Q: The site centers on a cysteine at the end of a helix, in a class I SAM-dependent methyltransferase from Anaerococcus. The binder is a nanobody.

Target sequence: MLTNKGFDFWSKEYDKSVEISNNDGSYPFAGYNNILNEIYNDILSKSYSNILDLGFGTGTLTSRLYECGYKVYGQDFSKKMLEVSKEKMPHAKLYLGDFSNGLVDPLLEHKYDAIIATYSLHHLTNKKKIKFLKDLQKLLNNKGCIYIGDIIFSSRKEHDKCMIDAKNEWDKDEIYFVVDEFKDYFPKMKFKKISDCSGIITLNKYI

Starting nanobody: QVQLQESGGGLVQPGGSLRLSCAASGTIFSLAAAGWYRQAPGKERELVASITRGGNTNYAESVEGRFTISRDNVKNTLYLQMNSLKPEDTAMYYCRDYRSDSWGQGTQVTVSS

The predicted pose of the binder on its target:
Amino acid sequence: MLTNKGFDFWSKEYDKSVEISNNDGSYPFAGYNNILNEIYNDILSKSYSNILDLGFGTGTLTSRLYECGYKVYGQDFSKKMLEVSKEKMPHAKLYLGDFSNGLVDPLLEHKYDAIIATYSLHHLTNKKKIKFLKDLQKLLNNKGCIYIGDIIFSSRKEHDKCMIDAKNEWDKDEIYFVVDEFKDYFPKMKFKKISDCSGIITLNKYI
Amino acid sequence: QVQLQESGGGLVQPGGSLRLSCAASGTIFSLAAAGWYRQAPGKERELVASITRGGNTNYAESVEGRFTISRDNVKNTLYLQMNSLKPEDTAMYYCRDYRSDSWGQGTQVTVSS
């Protein structure tokens, strides 16, 4: 796992990789723009107010929501991303913190209508993902929703096929969601496949 | 497609007021989040105010306290009440529906003695 400083440098290359992969329709960012747009449009279709964005990055999705008038809260472990996003969203409540240690205390003082994590949970083990998602469900308002837009596979078989097809491009250090492996912990978890290697998980307040 | 039509612009003296309206038509769904933008000659288009479906608002610093955005979901209409107008508010004003990313043709506001 990269250090905070190494991750900050890598963020420029991350944006370039997203453009290339999305344009090619290939791993790791196939369907990226569609994922962001679907989450954005679903939030706009509802009477939401408070939005928590986990791993907000340069604010690609979050700044669109901020411009619309939503109350934006966020956490990212990259100091560089925090600095960039604060310029775009001066009234947003944005904090530095590592998700493996949970949310920073100021974010725990609120309830949220939407909690968003886009391409930001890859470094968590499955055990940590489960705990983190259960903790996030407690922070939802009634009728609130968690949106996870990411590299996501329906089954381990589909995951392994993508890994083989990606060859040297596959990132062995990343831990992607495999929906079938989470269903026992979140029976009402919904998944919408967007590409061969990506999609949107949604979770409500209760299991 | 959502069709947007602005109205209510005009010539007004400094300190005066205007109310802009933006009527949405062309589809059966209502406006989602929507906003007012303005463009003065030689400048880039800038956000003036925005409002979510649920009523949360965002204002440019230069207009906060003077302008009020509101919406009527039954009439599918967006409003901008502009008070204490200044010469620097002179611009073409546009409404935008964020979901369809549609823009109107604009209404001119001119603040001059």
């Amino acid at each position: 796992m990269l250090t905070n400083k190494g991750f900050d440098f890598w963020s420029k290359e991350y944006d370039k990789s997203v453009e290339i992969s999305n344009n090619d329709g290939s791993y790791p960012f196939a369907g990226y723009n569609n994922i962001l747009n679907e989450i954005y449009n679903d939030i706009l279709s509802k009477s939401y107010s408070n939005i928590l964005d986990l791993g907000f990055g340069t604010g690609t999705l979050t700044s669109r929501l901020y411009e619309c008038g939503y109350k934006v809260y966020g956490q990212d472990f990259s100091k560089k991303m925090l600095e960039v996003s604060k310029e775009k969203m001066p009234h947003a409540k944005l904090y530095l913190g590592d998700f493996s240690n949970g949310l920073v205390d100021p974010l725990l003082e609120h309830k949220y209508d939407a909690i968003i994590a886009t391409y930001s949970l890859h470094h968590l083990t499955n055990k940590k993902k489960i705990k983190f998602l259960k903790d996030l469900q407690k922070l939802l308002n009634n009728k609130g929703c968690i949106y996870i837009g990411d590299i996501i596979f329906s089954s381990r078989k589909e995951h392994d096929k993508c890994m083989i097809d990606a060859k040297n491009e596959w990132d062995k250090d990343e831990i992607y969601f495999v929906v079938d492996e989470f269903k026992d912990y979140f029976p009402k978890m919904k998944f919408k496949k967007i590409s061969d290697c990506s999609g949107i998980i949604t979770l409500n307040k209760y299991i | 497609q959502v069709q947007l039509q602005e109205s209510g612009g005009g010539l007004v003296q400094p300190g005066g007021s205007l109310r802009l309206s933006c009527a949405a038509s062309g589809t059966i769904f209502s406006l989602a989040a929507a906003g007012w933008y303005r463009q003065a000659p030689g400048k880039e288009r800038e956000l003036v105010a925005s409002i979510t479906r649920g009523g949360n608002t965002n204002y440019a610093e230069s207009v906060e306290g003077r302008f009020t955005i509101s919406r009527d979901n039954v009439k599918n209409t967006l409003y901008l009440q502009m008070n204490s107008l200044k010469p620097e508010d002179t611009a073409m004003y546009y409404c935008r529906d964020y979901r369809s990313d549609s823009w109107g043709q604009g209404t001119q506001v001119t603040v001059s003695s």

How do they meet?

A: Numbering each chain sequentially, the target's C68 touches binder residues A33 in CDR1, S50 in CDR2 and Y98 in CDR3. The binder's framework Y37 hydrogen-bonds to target E67, and its N56 to target S49. All structures and outcomes here are computed rather than measured.

Q: With Y98H, is predicted binding tightened or loosened?

A: Tightened, by the look of it. The smaller ring keeps target C68 but leaves E67. Binder N58 and R99 gain hydrogen bonds to the target backbone while S50 loses one, so the benefit may be indirect. This becomes the parent sequence.

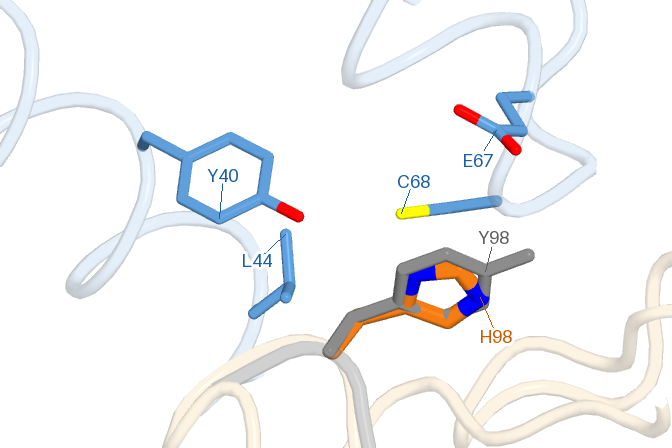
Y98H near target L44, E67 and C68, with the old side chain gray, the new one orange and the target's residues blue. Only one of the repeated predictions is pictured each time, with dashes for its possible hydrogen bonds; the description keeps to bonds found in a majority of the models.

Q: Is T57N, in CDR2, expected to increase affinity?

A: No; a large decrease is expected, with no reliable binding pose. The threonine only grazes target G69, so contacts don't explain this. The parent sequence stands.

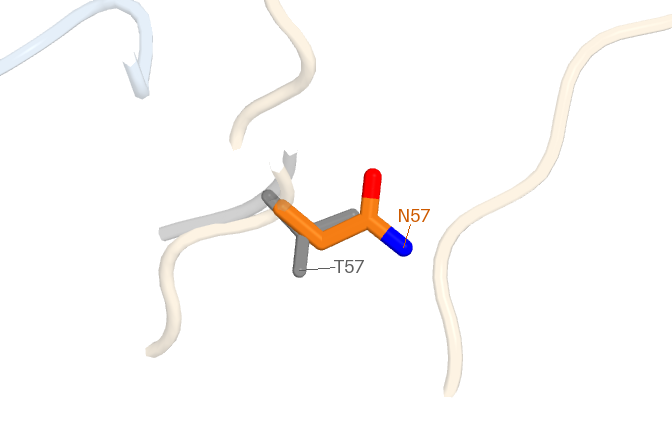
T57N overlaid on the parent's pose, with no target residue close enough to draw.

Q: True or false: S50T would cost the binder some binding.

A: True; the predicted loss is large, and no convincing pose remains. The serine sits against target C68 and hydrogen-bonds to its backbone. Threonine keeps a hydroxyl, but its extra methyl may not fit.

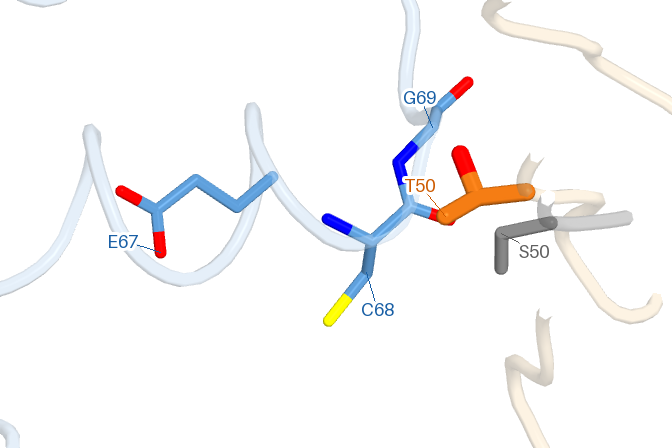
S50T beside target E67, C68 and G69.

Q: Does L31G/T52L/R99Q tighten or loosen the modelled binding?

A: It loosens it, and the pose shifts. In CDR2, L52 trades target G69 for S49 while keeping Y70. In CDR3, Q99 loses arginine's hydrogen bond to the target's N41 backbone. Position 31 has no steady contact either way, but nearby A32 and A33 lose their packing. No single change can be blamed.

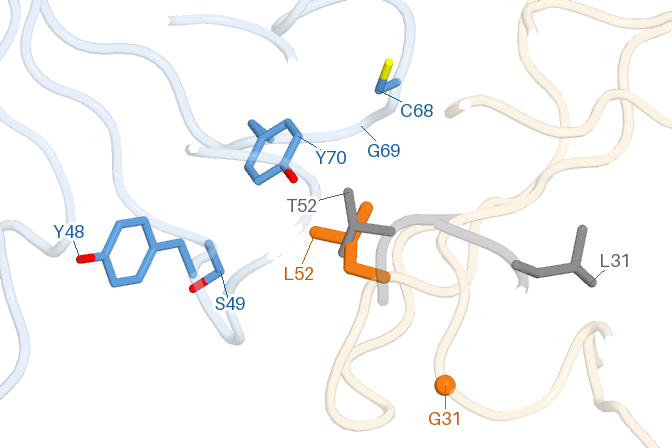
T52L and L31G, with target S49, G69 and Y70.

Q: Should R99Q alone increase affinity?

A: Yes, an increase is expected. Arginine reaches target N41, L44 and S45, whereas the shorter, neutral glutamine packs against L44. Binder Y37 gains packing on E67, and R53 a hydrogen bond to the L44 backbone, suggesting better seating. This is the new parent sequence.

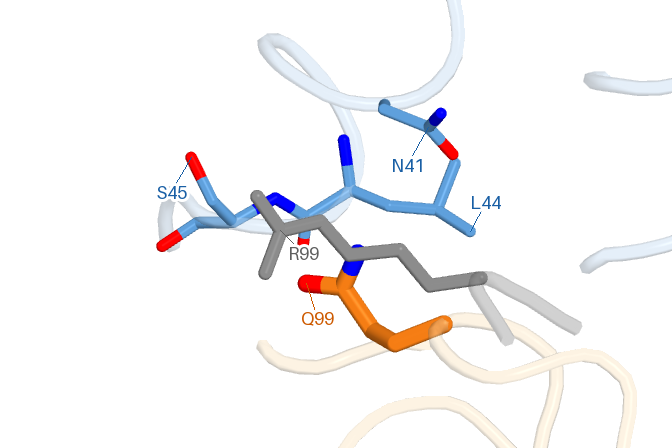
R99Q beside target N41, L44 and S45.

Q: True or false: G54S/N58E, both in CDR2, would cost binding.

A: True, heavily so in the prediction, and the binder adopts a different pose. N58 hydrogen-bonds to the backbone of target Y66 and E67; E58 instead meets S155 and K157. Position 54 moves from brushing target S47 and Y48 to brushing D184. Neither change is kept.

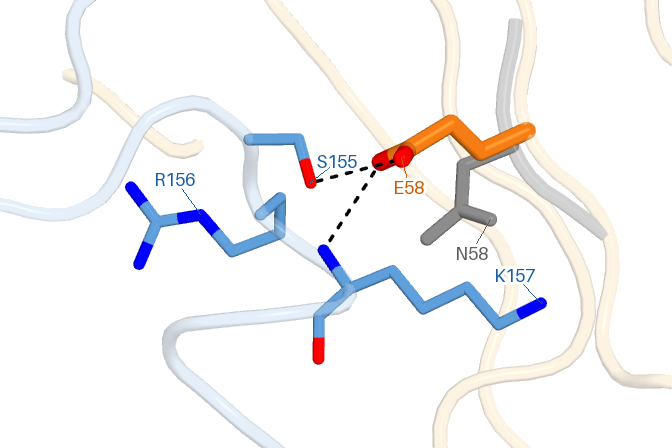
N58E with target S155, R156 and K157, the old binder overlaid on the new pose.

Q: With N58D, is binding tightened or loosened?

A: Greatly loosened, by the look of the prediction, which finds no dependable pose. Aspartate is about asparagine's size, but cannot donate hydrogen bonds and brings negative charge near target E67. Either could be responsible.

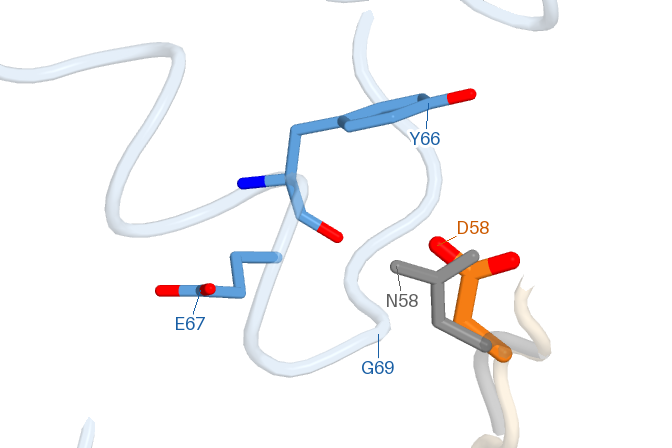
N58D overlaid on the parent's pose, near target Y66, E67 and G69.

Q: Is F29S/G54A/H98Y expected to raise affinity?

A: Yes, a rise is expected. A54 packs against target S47, which glycine hardly reaches, and binder R53 joins it there, though a few contacts elsewhere disappear. Position 29 in CDR1 stays off the interface, and the restored Y98 touches C68 as histidine does. The credit can't be divided, and all three enter the parent sequence.

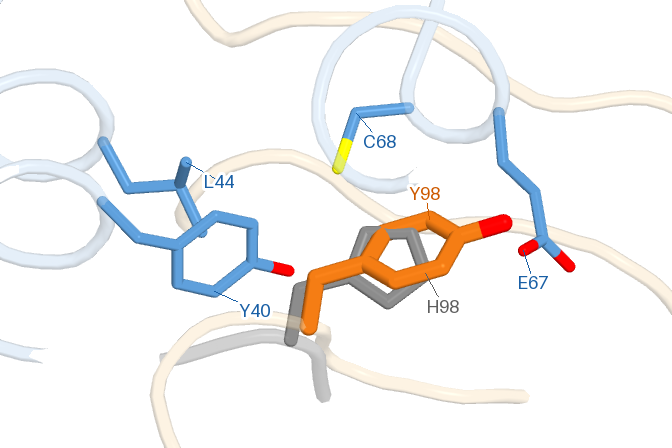
H98Y near target Y40, L44, E67 and C68.

Q: True or false: R53I, in CDR2, would cost binding.

A: False; predicted binding is about the same. Isoleucine gives up the hydrogen bond to the target's L44 backbone but lies along S45, K46 and S47, which may compensate. The parent sequence keeps arginine.

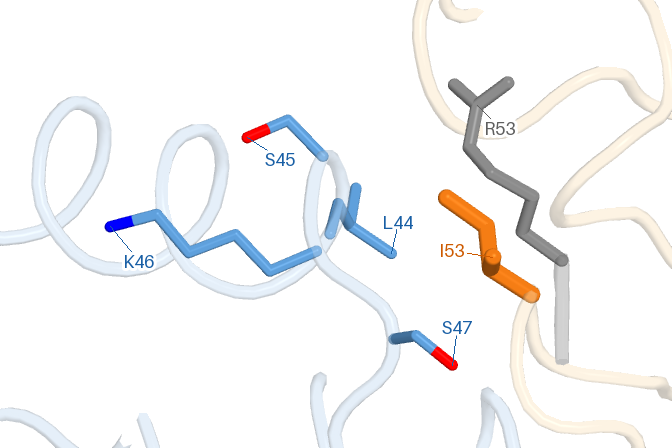
R53I along target L44 to S47, the old binder overlaid on the new pose.

Q: Does N56Y, also in CDR2, tighten or loosen binding?

A: It loosens it sharply in the model. Both side chains pack against target S49 and K71, but only asparagine hydrogen-bonds to S49. A compact polar group seems to suit this spot better than a ring.

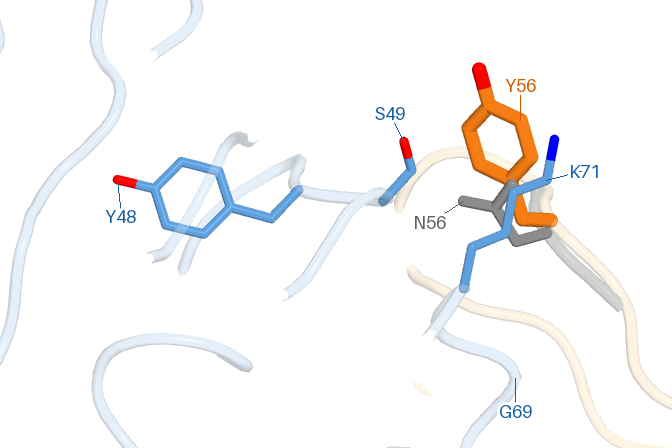
N56Y beside target S49 and K71.

Q: Would S50I/R53N increase affinity?

A: No; a steep decrease is expected, without a credible pose. Isoleucine lacks the hydroxyl with which S50 bonds to the backbone of target E67 and C68, and asparagine shortens the side chain reaching L44 and S47. The result echoes S50T, though either change could contribute.

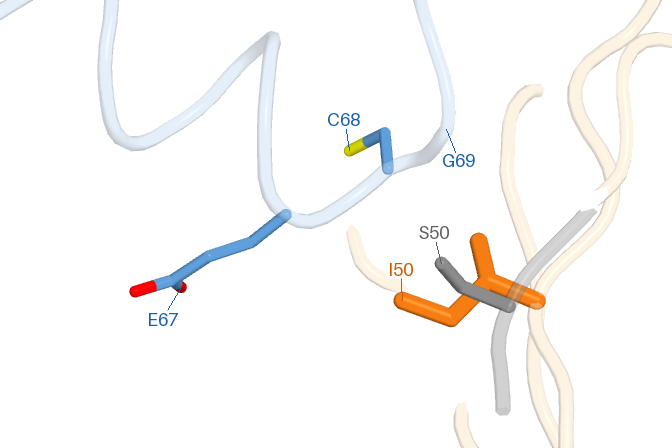
S50I beside target E67, C68 and G69.

Q: True or false: A33V/N58R would cost binding.

A: False; it is predicted to gain. Valine adds hydrophobic contact with target L44 to alanine's contact with C68. Arginine keeps asparagine's bond to the Y66 backbone, adds one to the Y70 backbone and packs against Y66. Both plausibly help, and the parent sequence takes both.

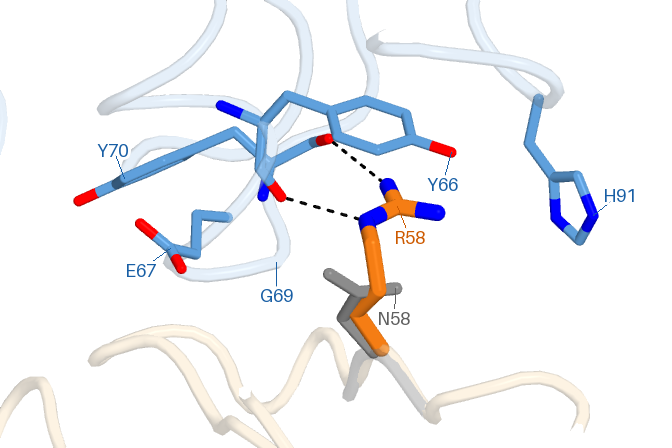
N58R near target Y66, E67 and Y70, the old binder overlaid on the new pose.

Q: With T52V/R53N/R58Y, is binding tightened or loosened?

A: Much loosened, the model suggests, with a shifted pose. V52 adds target C68 to its contacts, but N53 retains only S47 from arginine's stretch of L44 to S47. Y58 packs against Y66 and E67 without arginine's backbone bonds, and binder Y37 lets go of E67. These losses may add up.

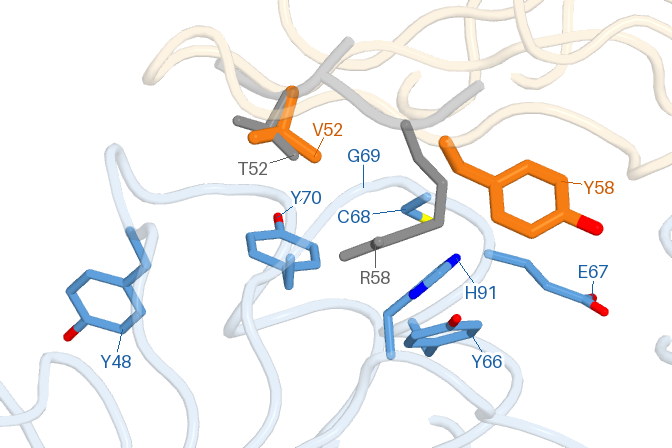
R58Y and T52V, with target Y66 to Y70.

Q: Is V33I/I51D expected to increase affinity?

A: No; a large drop is expected, and no pose is trustworthy. Isoleucine may crowd valine's place against target L44 and C68. I51 in CDR2 scarcely meets C68, but a charge replacing this usually inward-facing residue could disturb the nanobody itself.

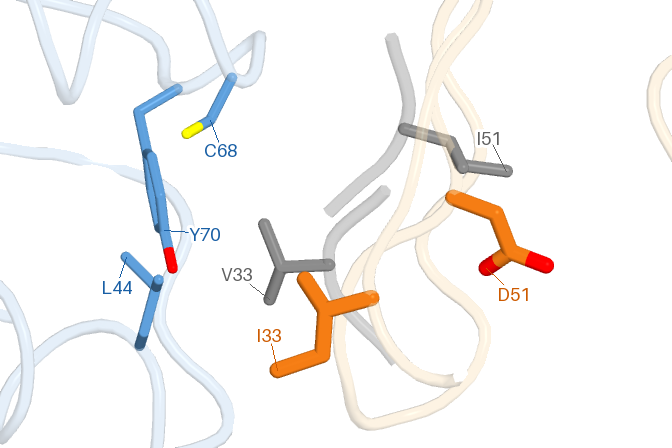
V33I and I51D near target L44, C68 and Y70.

Q: True or false: R58Y alone would cost binding.

A: False; predicted binding is roughly retained. The ring's packing on target Y66 and E67 apparently offsets hydrogen bonds lost at binder positions 58, 37 and 50. The earlier triple's decline therefore seems to need T52V, R53N or both. The parent sequence is unchanged.

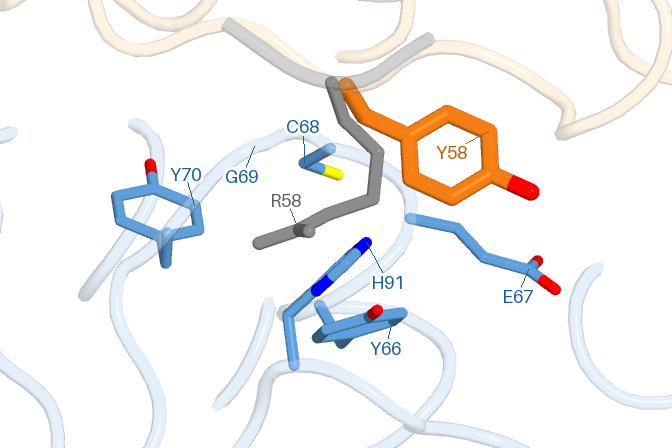
R58Y beside target Y66, E67 and Y70.

Q: Does S50R tighten or loosen binding?

A: The prediction is far looser, with no settled pose. Arginine might seem a partner for target E67, but serine bonds to the backbone there and at C68, probably in a space too tight for anything larger.

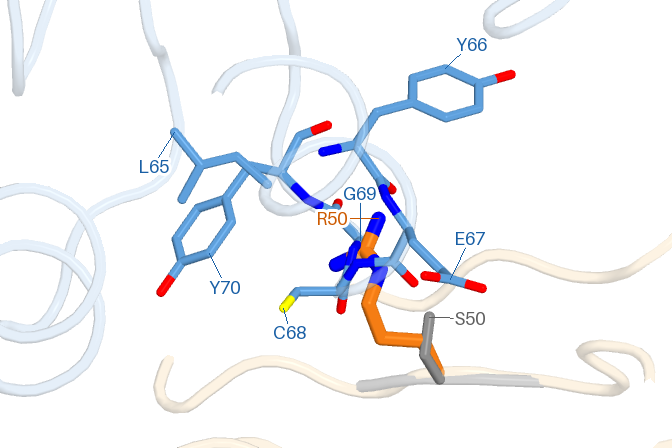
S50R overlaid on the parent's pose, near target E67, C68 and G69.

Q: Should R58G/D101A increase affinity?

A: No; a large decrease is expected. Glycine loses the bonds to target Y66 and Y70 and only skims G69, while binder Y37 loses packing on E67. Position 101 in CDR3 has no steady contact either way, making R58G the likelier, though unproven, cause.

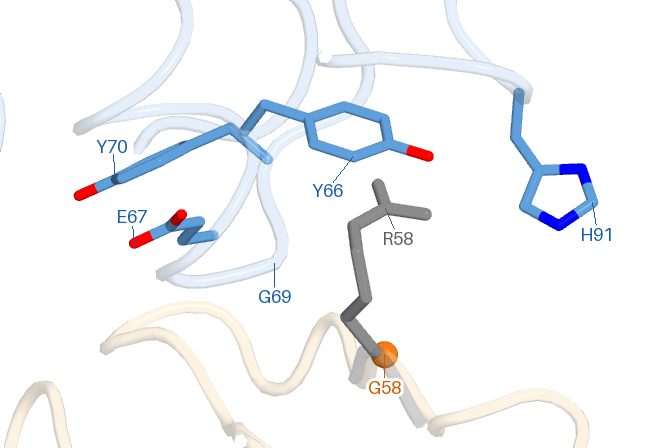
R58G near target Y66, G69 and Y70.

Q: Which design comes out best?

A: The one carrying F29S/A33V/G54A/N58R/R99Q, with a confidently modelled interface and far better predicted binding than the start.

Final sequence: QVQLQESGGGLVQPGGSLRLSCAASGTISSLAVAGWYRQAPGKERELVASITRAGNTRYAESVEGRFTISRDNVKNTLYLQMNSLKPEDTAMYYCRDYQSDSWGQGTQVTVSS

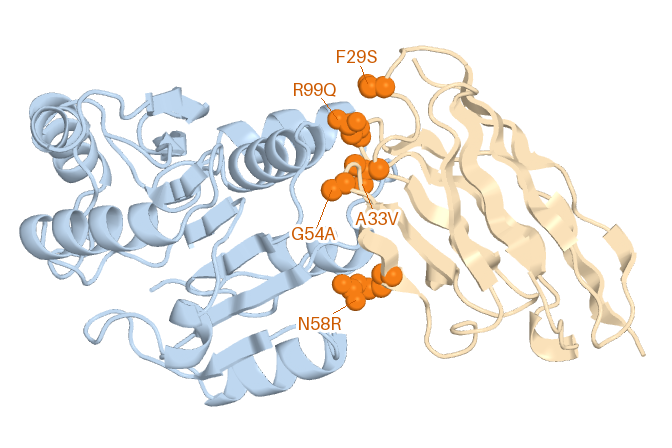
The final complex, target pale blue and binder pale orange, with side chains that differ from the start as orange spheres.

Q: What does this target want from a binder?

A: The predictions favor modest hydrophobic contact with target L44 and C68, surrounded by hydrogen bonds, many to backbone. On the binder, that means valine at 33, tyrosine or histidine at 98 against C68, and glutamine at 99 against L44. Serine at 50 bonds to the E67 and C68 backbone, Y37 holds E67, T52 rests on G69 and Y70, and asparagine at 56 bonds to S49. Position 58 suits arginine or tyrosine against Y66, and 53 suits arginine or isoleucine along S45 to S47.

They disfavor larger residues at 50, tyrosine at 56, asparagine at 57 and aspartate at 58. Glutamate or glycine at 58, asparagine at 53, aspartate at 51 and replacements for T52 are also suspect, though they appear only alongside other changes.